Engineer: The target is a secretion system C-terminal sorting domain-containing protein from the FCB group: MPVNYPVIQAYPNPFNPTTVISFELPVSSLVNLAVYDVSGRLISTVVNGWRDAGVHEVTFDGSGLVSGIYIYQLDIGSHSASGKMVLMK

The starting binder is an antibody Fv: VH: QVQLQESGPGLVAPSQSLSITCTVSGFSVTVAIVNWVRQPPGKGLEWLGMIIGKEKTFYNSALKSRLSISKDNSKSQVFLKMNSLHTDDTARYYCARMILRSLRYWGQGTTLTVSS VL: DIVLTQSPASLSASVGETVTITCRASGNIDSYLAWYQQKQGKSPQLLVYSTDNLKDGVPSRFSGSGSGTQYSLKINSLQPEDFGSYYCQHDQNGQITFGGGTKLEIK

A model of the two together, with the target as the first chain:
Amino acid sequence: MPVNYPVIQAYPNPFNPTTVISFELPVSSLVNLAVYDVSGRLISTVVNGWRDAGVHEVTFDGSGLVSGIYIYQLDIGSHSASGKMVLMK
Amino acid sequence: QVQLQESGPGLVAPSQSLSITCTVSGFSVTVAIVNWVRQPPGKGLEWLGMIIGKEKTFYNSALKSRLSISKDNSKSQVFLKMNSLHTDDTARYYCARMILRSLRYWGQGTTLTVSS
Amino acid sequence: DIVLTQSPASLSASVGETVTITCRASGNIDSYLAWYQQKQGKSPQLLVYSTDNLKDGVPSRFSGSGSGTQYSLKINSLQPEDFGSYYCQHDQNGQITFGGGTKLEIK
Repeated sequence: MPVNYPVIQAYPNPFNPTTVISFELPVSSLVNLAVYDVSGRLISTVVNGWRDAGVHEVTFDGSGLVSGIYIYQLDIGSHSASGKMVLMK
Repeated sequence: QVQLQESGPGLVAPSQSLSITCTVSGFSVTVAIVNWVRQPPGKGLEWLGMIIGKEKTFYNSALKSRLSISKDNSKSQVFLKMNSLHTDDTARYYCARMILRSLRYWGQGTTLTVSS
Repeated sequence: DIVLTQSPASLSASVGETVTITCRASGNIDSYLAWYQQKQGKSPQLLVYSTDNLKDGVPSRFSGSGSGTQYSLKINSLQPEDFGSYYCQHDQNGQITFGGGTKLEIK
């Protein structure tokens, strides 16, 4: 069976005020993981750099943010994946 | 190598409190999601709760009033505490690391007997 | 409050047979369903996550499928080491639920 291409999610979702963004890389890659608000403003670059194949977990802390929808976006070169997460203070 | 190992008191009297420690290696408890699951003799699996990130916890709603999960990042340990024990709490207790909504790594479990 | 109902509760089969275990959810789940195997006296072990993703090291004779409220674990060409108990599991955003289990016995 071919390996599923990168799976990314935030858990818990909705969250208050922290969540863990998890992704699984099928091969070692240069990774950019960023979080935006709904207007497209960059909130945080959570990961930027080389990561080995396998599972990665990073904490996102929304303590300084207002409640609302945030977008996380993972780019690993030829592929990208994104999702929505809801901060509910 | 990812490992989890539970340790606890083995035998406890009813109405007392339980404290079980999950010692982990091969990953950081700082960001990991660790769950507690129990299994009474001859019965199925029952989820107890989890701890995520800095100290966010979730608990089985039926048991929430008696449960507390905490951790010590510097010791790579996660703790389960349960108050007001009954003989029905006799079970094997497991800690497990969750990855992508599934319990990917399990400890071997530790048996708790609640008996007079 | 999602409830997972596994069937059958108990199953006897011979080596070489193909078996299917089902897990029915009481409401829609978003394919966040996992399957575990537990051999007598051992810890549960993950087989399948997110409906149909086989954990590394799990033999290819295992496969998961399903959508909506109906999910299945299939074991092709049953081997002696496959007997034991099987559990499905769902995660409803911080409430984890297990099915009641299916005991697979070899004739």

Where do they meet?

Analyst: Mostly along the target's strands. Target Tyr11 lies against VH Met50, Ile52, Met98 and Arg101, and hydrogen-bonds to VL Asp91 and the backbone of VL Gly94. VH Arg97 and Arg104 form salt bridges with target Glu57 and Glu24, respectively. Numbering is sequential along each chain. All structures and binding effects here are model predictions, not experimental findings.

Engineer: What does VH K54Y do?

Analyst: Lys54, in CDR-H2, has no lasting target contact, and predicted binding is about unchanged. The tyrosine reaches target Thr59 without evident benefit.

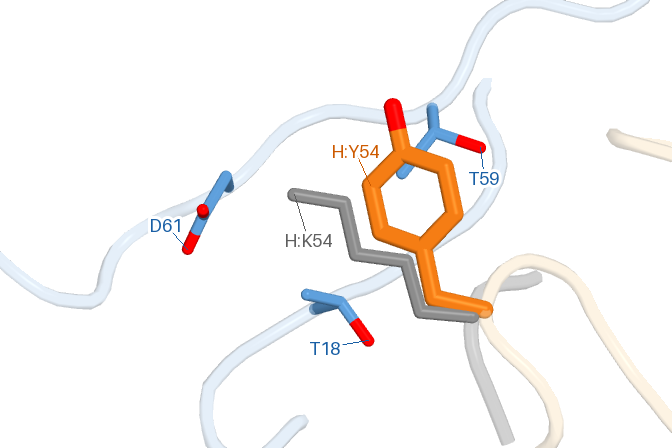
VH K54Y near target Thr18, Thr59 and Asp61, with the old side chain gray, the new one orange and target residues blue. The close-ups each come from a single predicted structure, whose polar contacts are dashed; the description keeps to bonds found in a majority of the models.

Engineer: And VH R101N?

Analyst: Arg101, in CDR-H3, hydrogen-bonds to target Gln9 and lies against Gln9 and Tyr11. The predicted loss is large. No reliable bound arrangement emerges; asparagine may be too short to cover that surface.

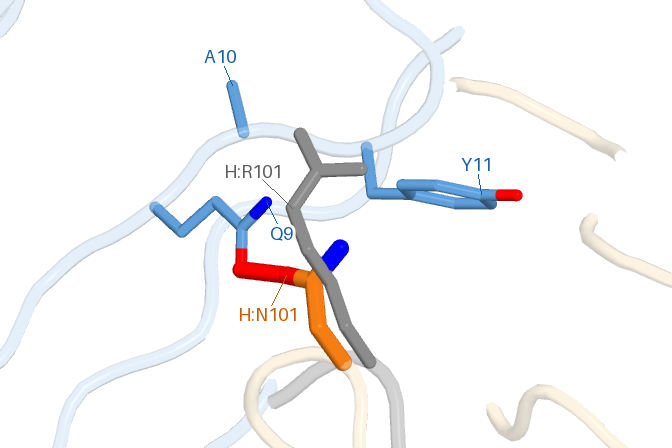
VH R101N beside target Gln9, Ala10 and Tyr11.

Engineer: What about VH V31K/R104M?

Analyst: Val31, in CDR-H1, grazes target Val20, Glu57 and Thr59, while Arg104 pairs with Glu24. This is expected to hurt badly, and the complex becomes uncertain. Removing the salt bridge could contribute, but neither substitution is isolated.

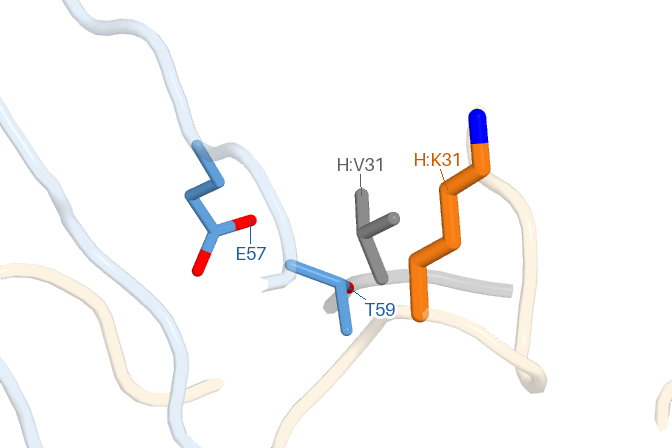
VH V31K near target Glu57 and Thr59.

Engineer: How does VH I52V with VL N53S fare?

Analyst: Ile52 touches target Tyr11 and Pro12; Asn53, in CDR-L2, has no regular partner. The prediction hardly moves. Valine keeps only Tyr11, which VH Ile33 now also touches, perhaps compensating.

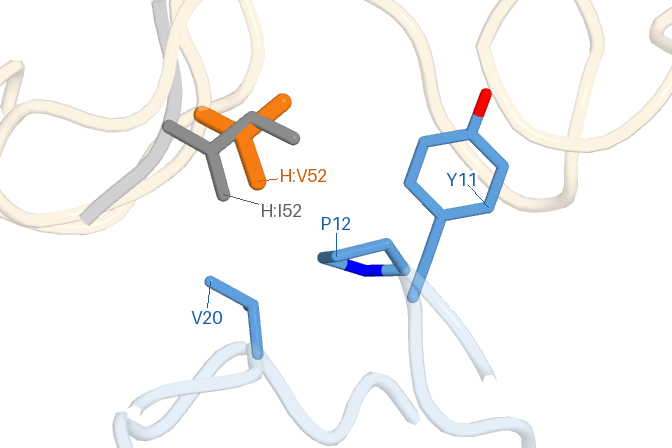
VH I52V beside target Tyr11, Pro12 and Val20.

Engineer: And VL N93H?

Analyst: Asn93, in CDR-L3, rests on target Asn13 and hydrogen-bonds to its backbone. The mutant is predicted to be neutral. Histidine keeps that bond, which may suffice, although VH Arg101 loses its bond to target Gln9.

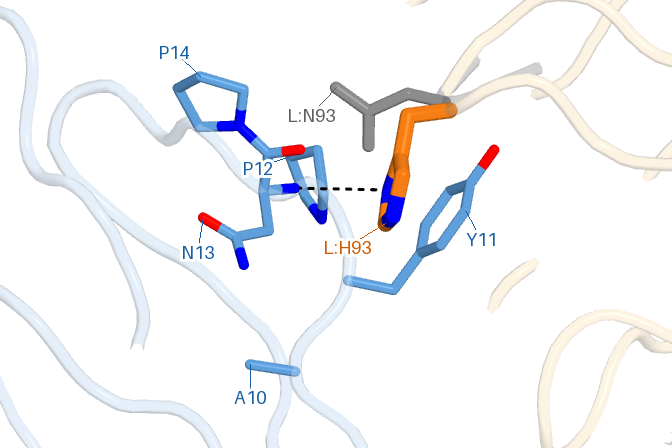
VL N93H near target Pro12, Asn13 and Pro14.

Engineer: What happens with VH A32V plus VL N53D?

Analyst: Ala32 just brushes target Glu57, and Asn53 has no stable contact. Together they give a large predicted loss, with no dependable placement. Valine might crowd CDR-H1, or the added negative charge might suit this acidic site poorly.

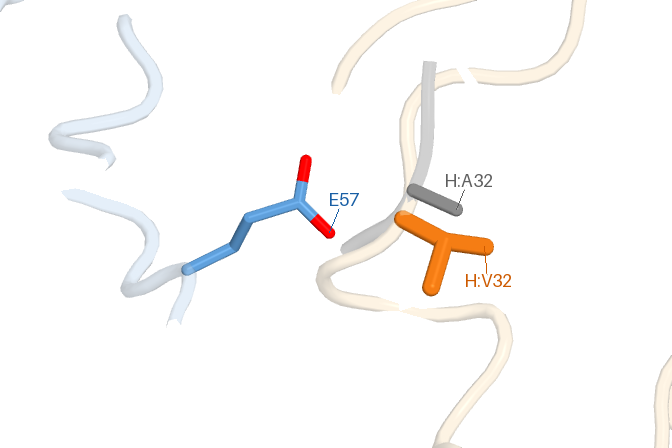
VH A32V beside target Glu57.

Engineer: And VH K56E/F58W?

Analyst: In CDR-H2, Lys56 skims target Asn16 and Phe58 rests on Pro12. The pair is expected to hurt greatly. The modelled complex is too uncertain to show whether charge reversal or the larger ring matters.

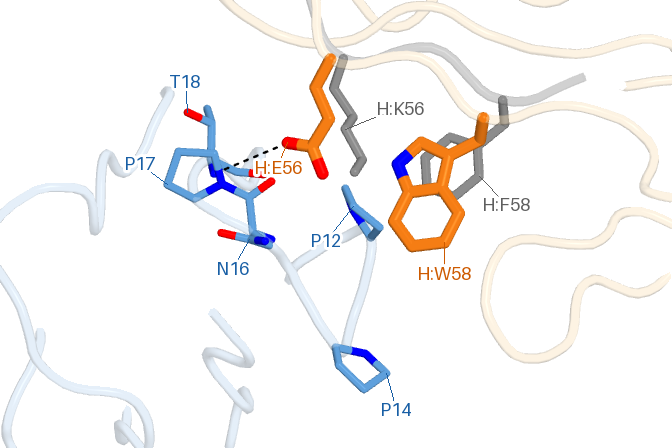
VH K56E/F58W near target Pro12, Asn16 and Thr18.

Engineer: What about VH R104L with VL G94M?

Analyst: Arg104 pairs with target Glu24, and Gly94's backbone bonds to Tyr11. A large predicted loss follows, without a trustworthy arrangement. Leucine cannot form the salt bridge, and methionine may not fit where glycine sits; either could be responsible.

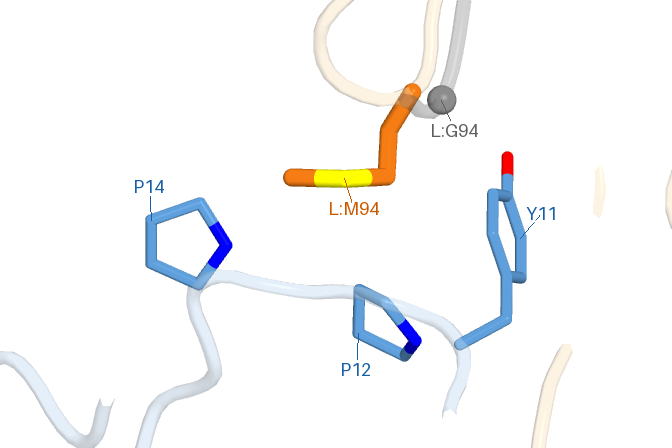
VL G94M beside target Tyr11, Pro12 and Pro14.

Engineer: And VH L100F?

Analyst: Leu100, in CDR-H3, contacts target Val7, Gln9 and Ser22. The predicted gain is large, so this replaces the start as the best design so far. Phenylalanine keeps those partners and adds Ile8, Phe23 and Glu24, suggesting that its broad, flat ring covers the strands more fully. Elsewhere, VH Ile33 meets target Tyr11 and VH Ile52 leaves Pro12.

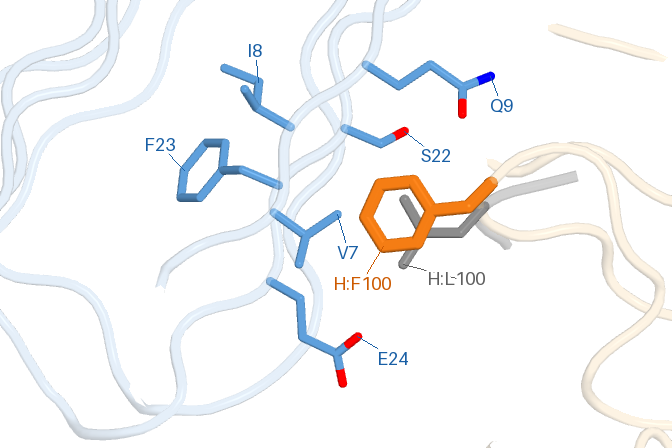
VH L100F among target Val7, Ile8, Gln9, Ser22, Phe23 and Glu24.

Engineer: With Phe100 carried forward, what does VH I99N do?

Analyst: Ile99 sits against target Val55, and the substitution is expected to hurt. Asparagine keeps Val55 and hydrogen-bonds to target Ser22 and Glu57, but VL Asn93 loses contacts along target Pro12 to Pro14. New hydrogen bonds may not repay the cost of stripping water from a polar group.

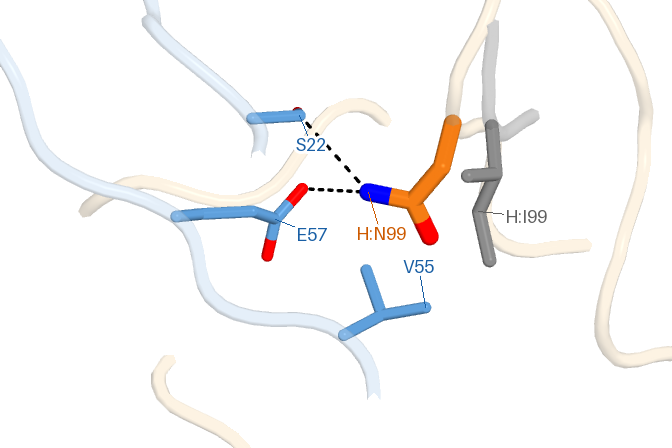
VH I99N near target Ser22, Val55 and Glu57.

Engineer: How about VH K54R?

Analyst: Lys54 still lacks a consistent partner, and predicted binding stays level. Arginine forms a salt bridge with target Asp61, while VH Arg101 slips off Gln9. As with tyrosine, a contact at this apparent rim seems worth little.

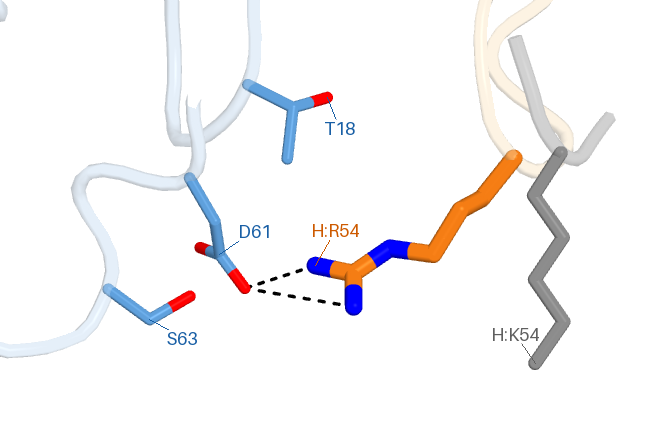
VH K54R near target Thr18, Asp61 and Ser63.

Engineer: And VH K56Q?

Analyst: In the best design so far, Lys56 hydrogen-bonds to the target backbone at Asn16 and Thr18. No real change is predicted. Glutamine only grazes those residues and Pro12, so the bonds appear dispensable, perhaps because water replaces them.

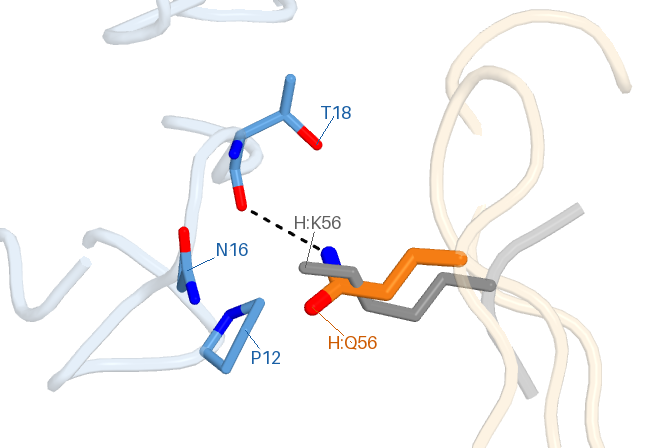
VH K56Q beside target Pro12, Asn16 and Thr18.

Engineer: What does VH I52F do?

Analyst: Ile52 now touches target Tyr11. The expected effect is neutral. The ring contacts Pro12 instead, VH Ile33 gains target Val20, and VH Lys56 loses its bond to Asn16, plausibly an even trade.

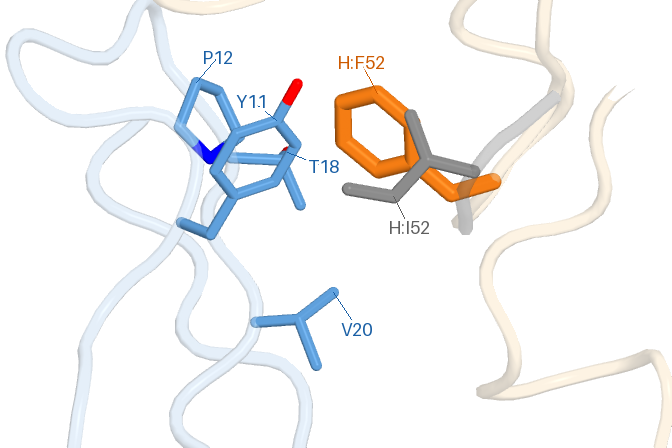
VH I52F near target Tyr11, Pro12, Thr18 and Val20.

Engineer: And VH M98W/F100M?

Analyst: Met98 lies against target Tyr11, and Phe100 spans Val7 to Gln9 and Ser22 to Glu24. This mutant shows a large predicted loss and no reliable placement. Tryptophan may crowd Tyr11, or flexible methionine may cover less than the ring.

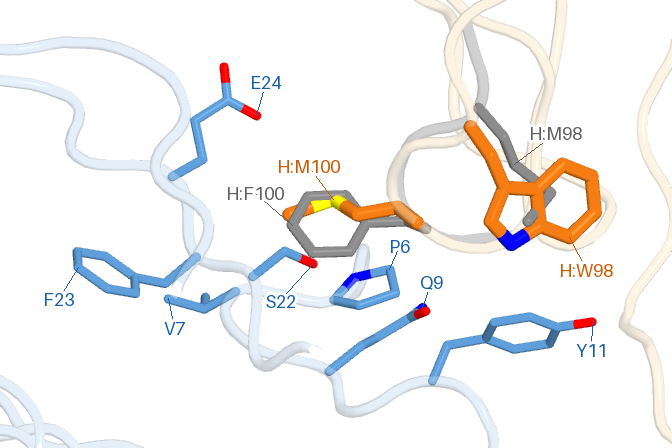
VH M98W/F100M near target Val7, Gln9, Tyr11 and Ser22.

Engineer: What about VH R101Y with VL N93D?

Analyst: Arg101 covers target Gln9 and Tyr11. Asn93 touches target Pro12 and Asn13 and bonds to the backbone of Asn13 and Pro14. The combination is expected to hurt severely. Tyrosine keeps arginine's partners, but Asp93 disengages and VL Gly94 loses its bond to Tyr11. Aspartate's side chain cannot donate hydrogen bonds to backbone carbonyls, which may matter, though tyrosine could share the blame.

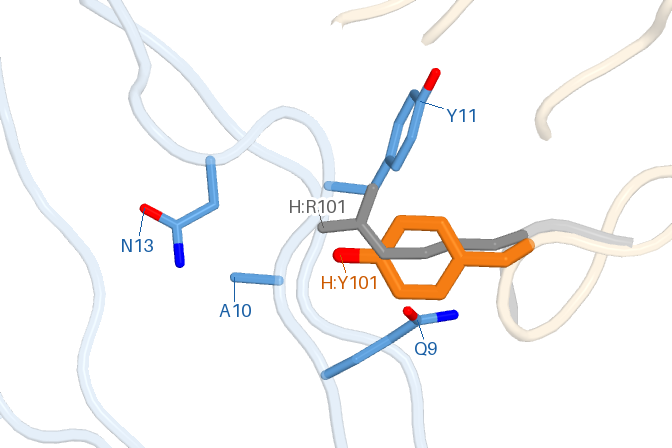
VH R101Y beside target Gln9, Tyr11 and Asn13.

Engineer: And VH V31D/A32S?

Analyst: Val31 rests on target Glu57, which Ala32 only brushes. There is a predicted gain, making this the best design so far. Asp31 contacts target Glu57 and Val58 and hydrogen-bonds to Thr59, while Ser32 remains marginal. VH Ile52 and Lys56 also pick up target Pro12. The Thr59 bond may help, but the credit belongs to the pair.

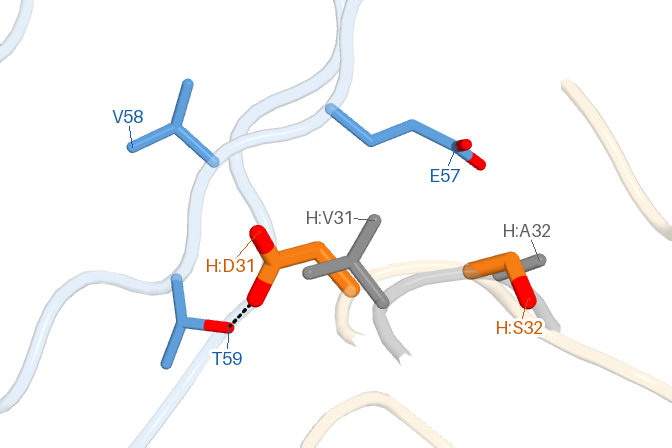
VH V31D/A32S near target Glu57, Val58 and Thr59.

Engineer: Keeping those, how does VH I52Y/R101I fare?

Analyst: Ile52 touches target Tyr11 and Pro12, and Arg101 touches Gln9 and Tyr11. The result is a predicted loss. Tyr52 contacts target Pro12, Thr18 and Val20, and Ile101 keeps arginine's partners. However, VL Asn93 loses Pro12 and its bond to Asn13, so a looser hold on that target loop may contribute.

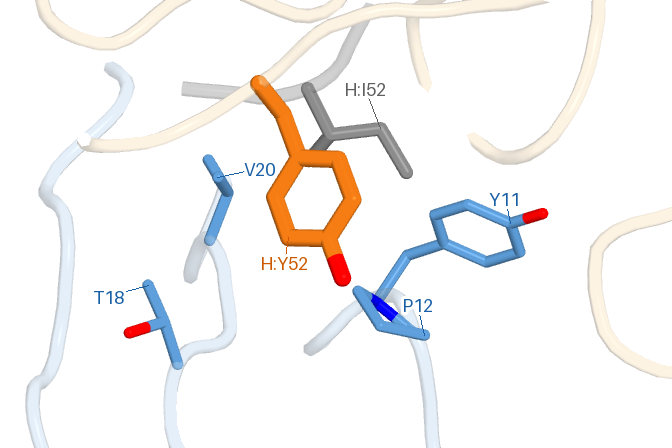
VH I52Y beside target Tyr11, Pro12, Thr18 and Val20.

Engineer: And VH D31N/S32L?

Analyst: Asp31 engages target Glu57, Val58 and Thr59, while Ser32 skims Glu57. This is expected to hurt greatly. Asn31 keeps those contacts and adds a bond to Glu57's backbone, and Leu32 still only skims, so local contacts do not explain it. Leucine might distort CDR-H1, and VL Asp56 now approaches the like-charged target Glu24.

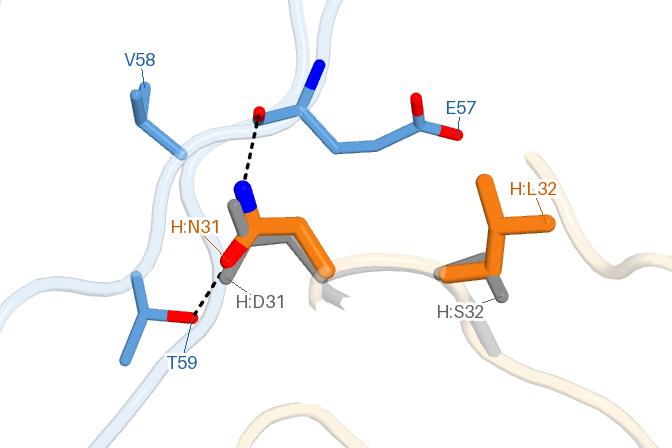
VH D31N/S32L near target Glu57, Val58 and Thr59.

Engineer: Which design is best overall?

Analyst: VH V31D/A32S/L100F with VL unchanged, a large predicted gain over the start with a confidently modelled interface: VH: QVQLQESGPGLVAPSQSLSITCTVSGFSVTDSIVNWVRQPPGKGLEWLGMIIGKEKTFYNSALKSRLSISKDNSKSQVFLKMNSLHTDDTARYYCARMIFRSLRYWGQGTTLTVSS VL: DIVLTQSPASLSASVGETVTITCRASGNIDSYLAWYQQKQGKSPQLLVYSTDNLKDGVPSRFSGSGSGTQYSLKINSLQPEDFGSYYCQHDQNGQITFGGGTKLEIK

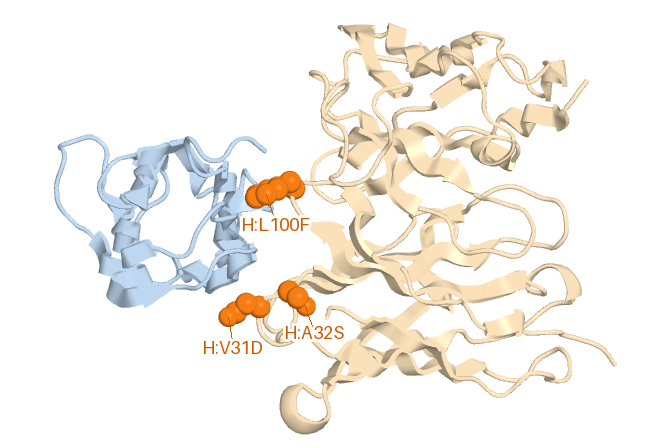
The whole final complex, with the target pale blue, the binder pale orange and side chains differing from the start as orange spheres.

Engineer: What does this target want from a binder?

Analyst: The predictions favor phenylalanine at VH 100, lying across the target's strands, and hydrophobic isoleucine at VH 99 against target Val55. They favor VH Asp31 with Ser32 beside target Glu57 to Thr59. The favored design also surrounds target Tyr11 with hydrophobic VH side chains and the long VH Arg101, while VL Asp91 and Gly94 supply hydrogen bonds. At VL 93, a hydrogen-bond donor seems to suit the target's loop backbone.

They argue against replacing VH Arg101 or putting asparagine at VH 99. Bulk at VH 32, VH 98 or VL 94, a negative charge at VL 93, and loss of the VH Arg104 salt bridge also look risky, though that evidence comes only from paired substitutions. VH 52, 54 and 56 tolerate some changes without predicted benefit, so an extra contact alone is little reason to expect tighter binding.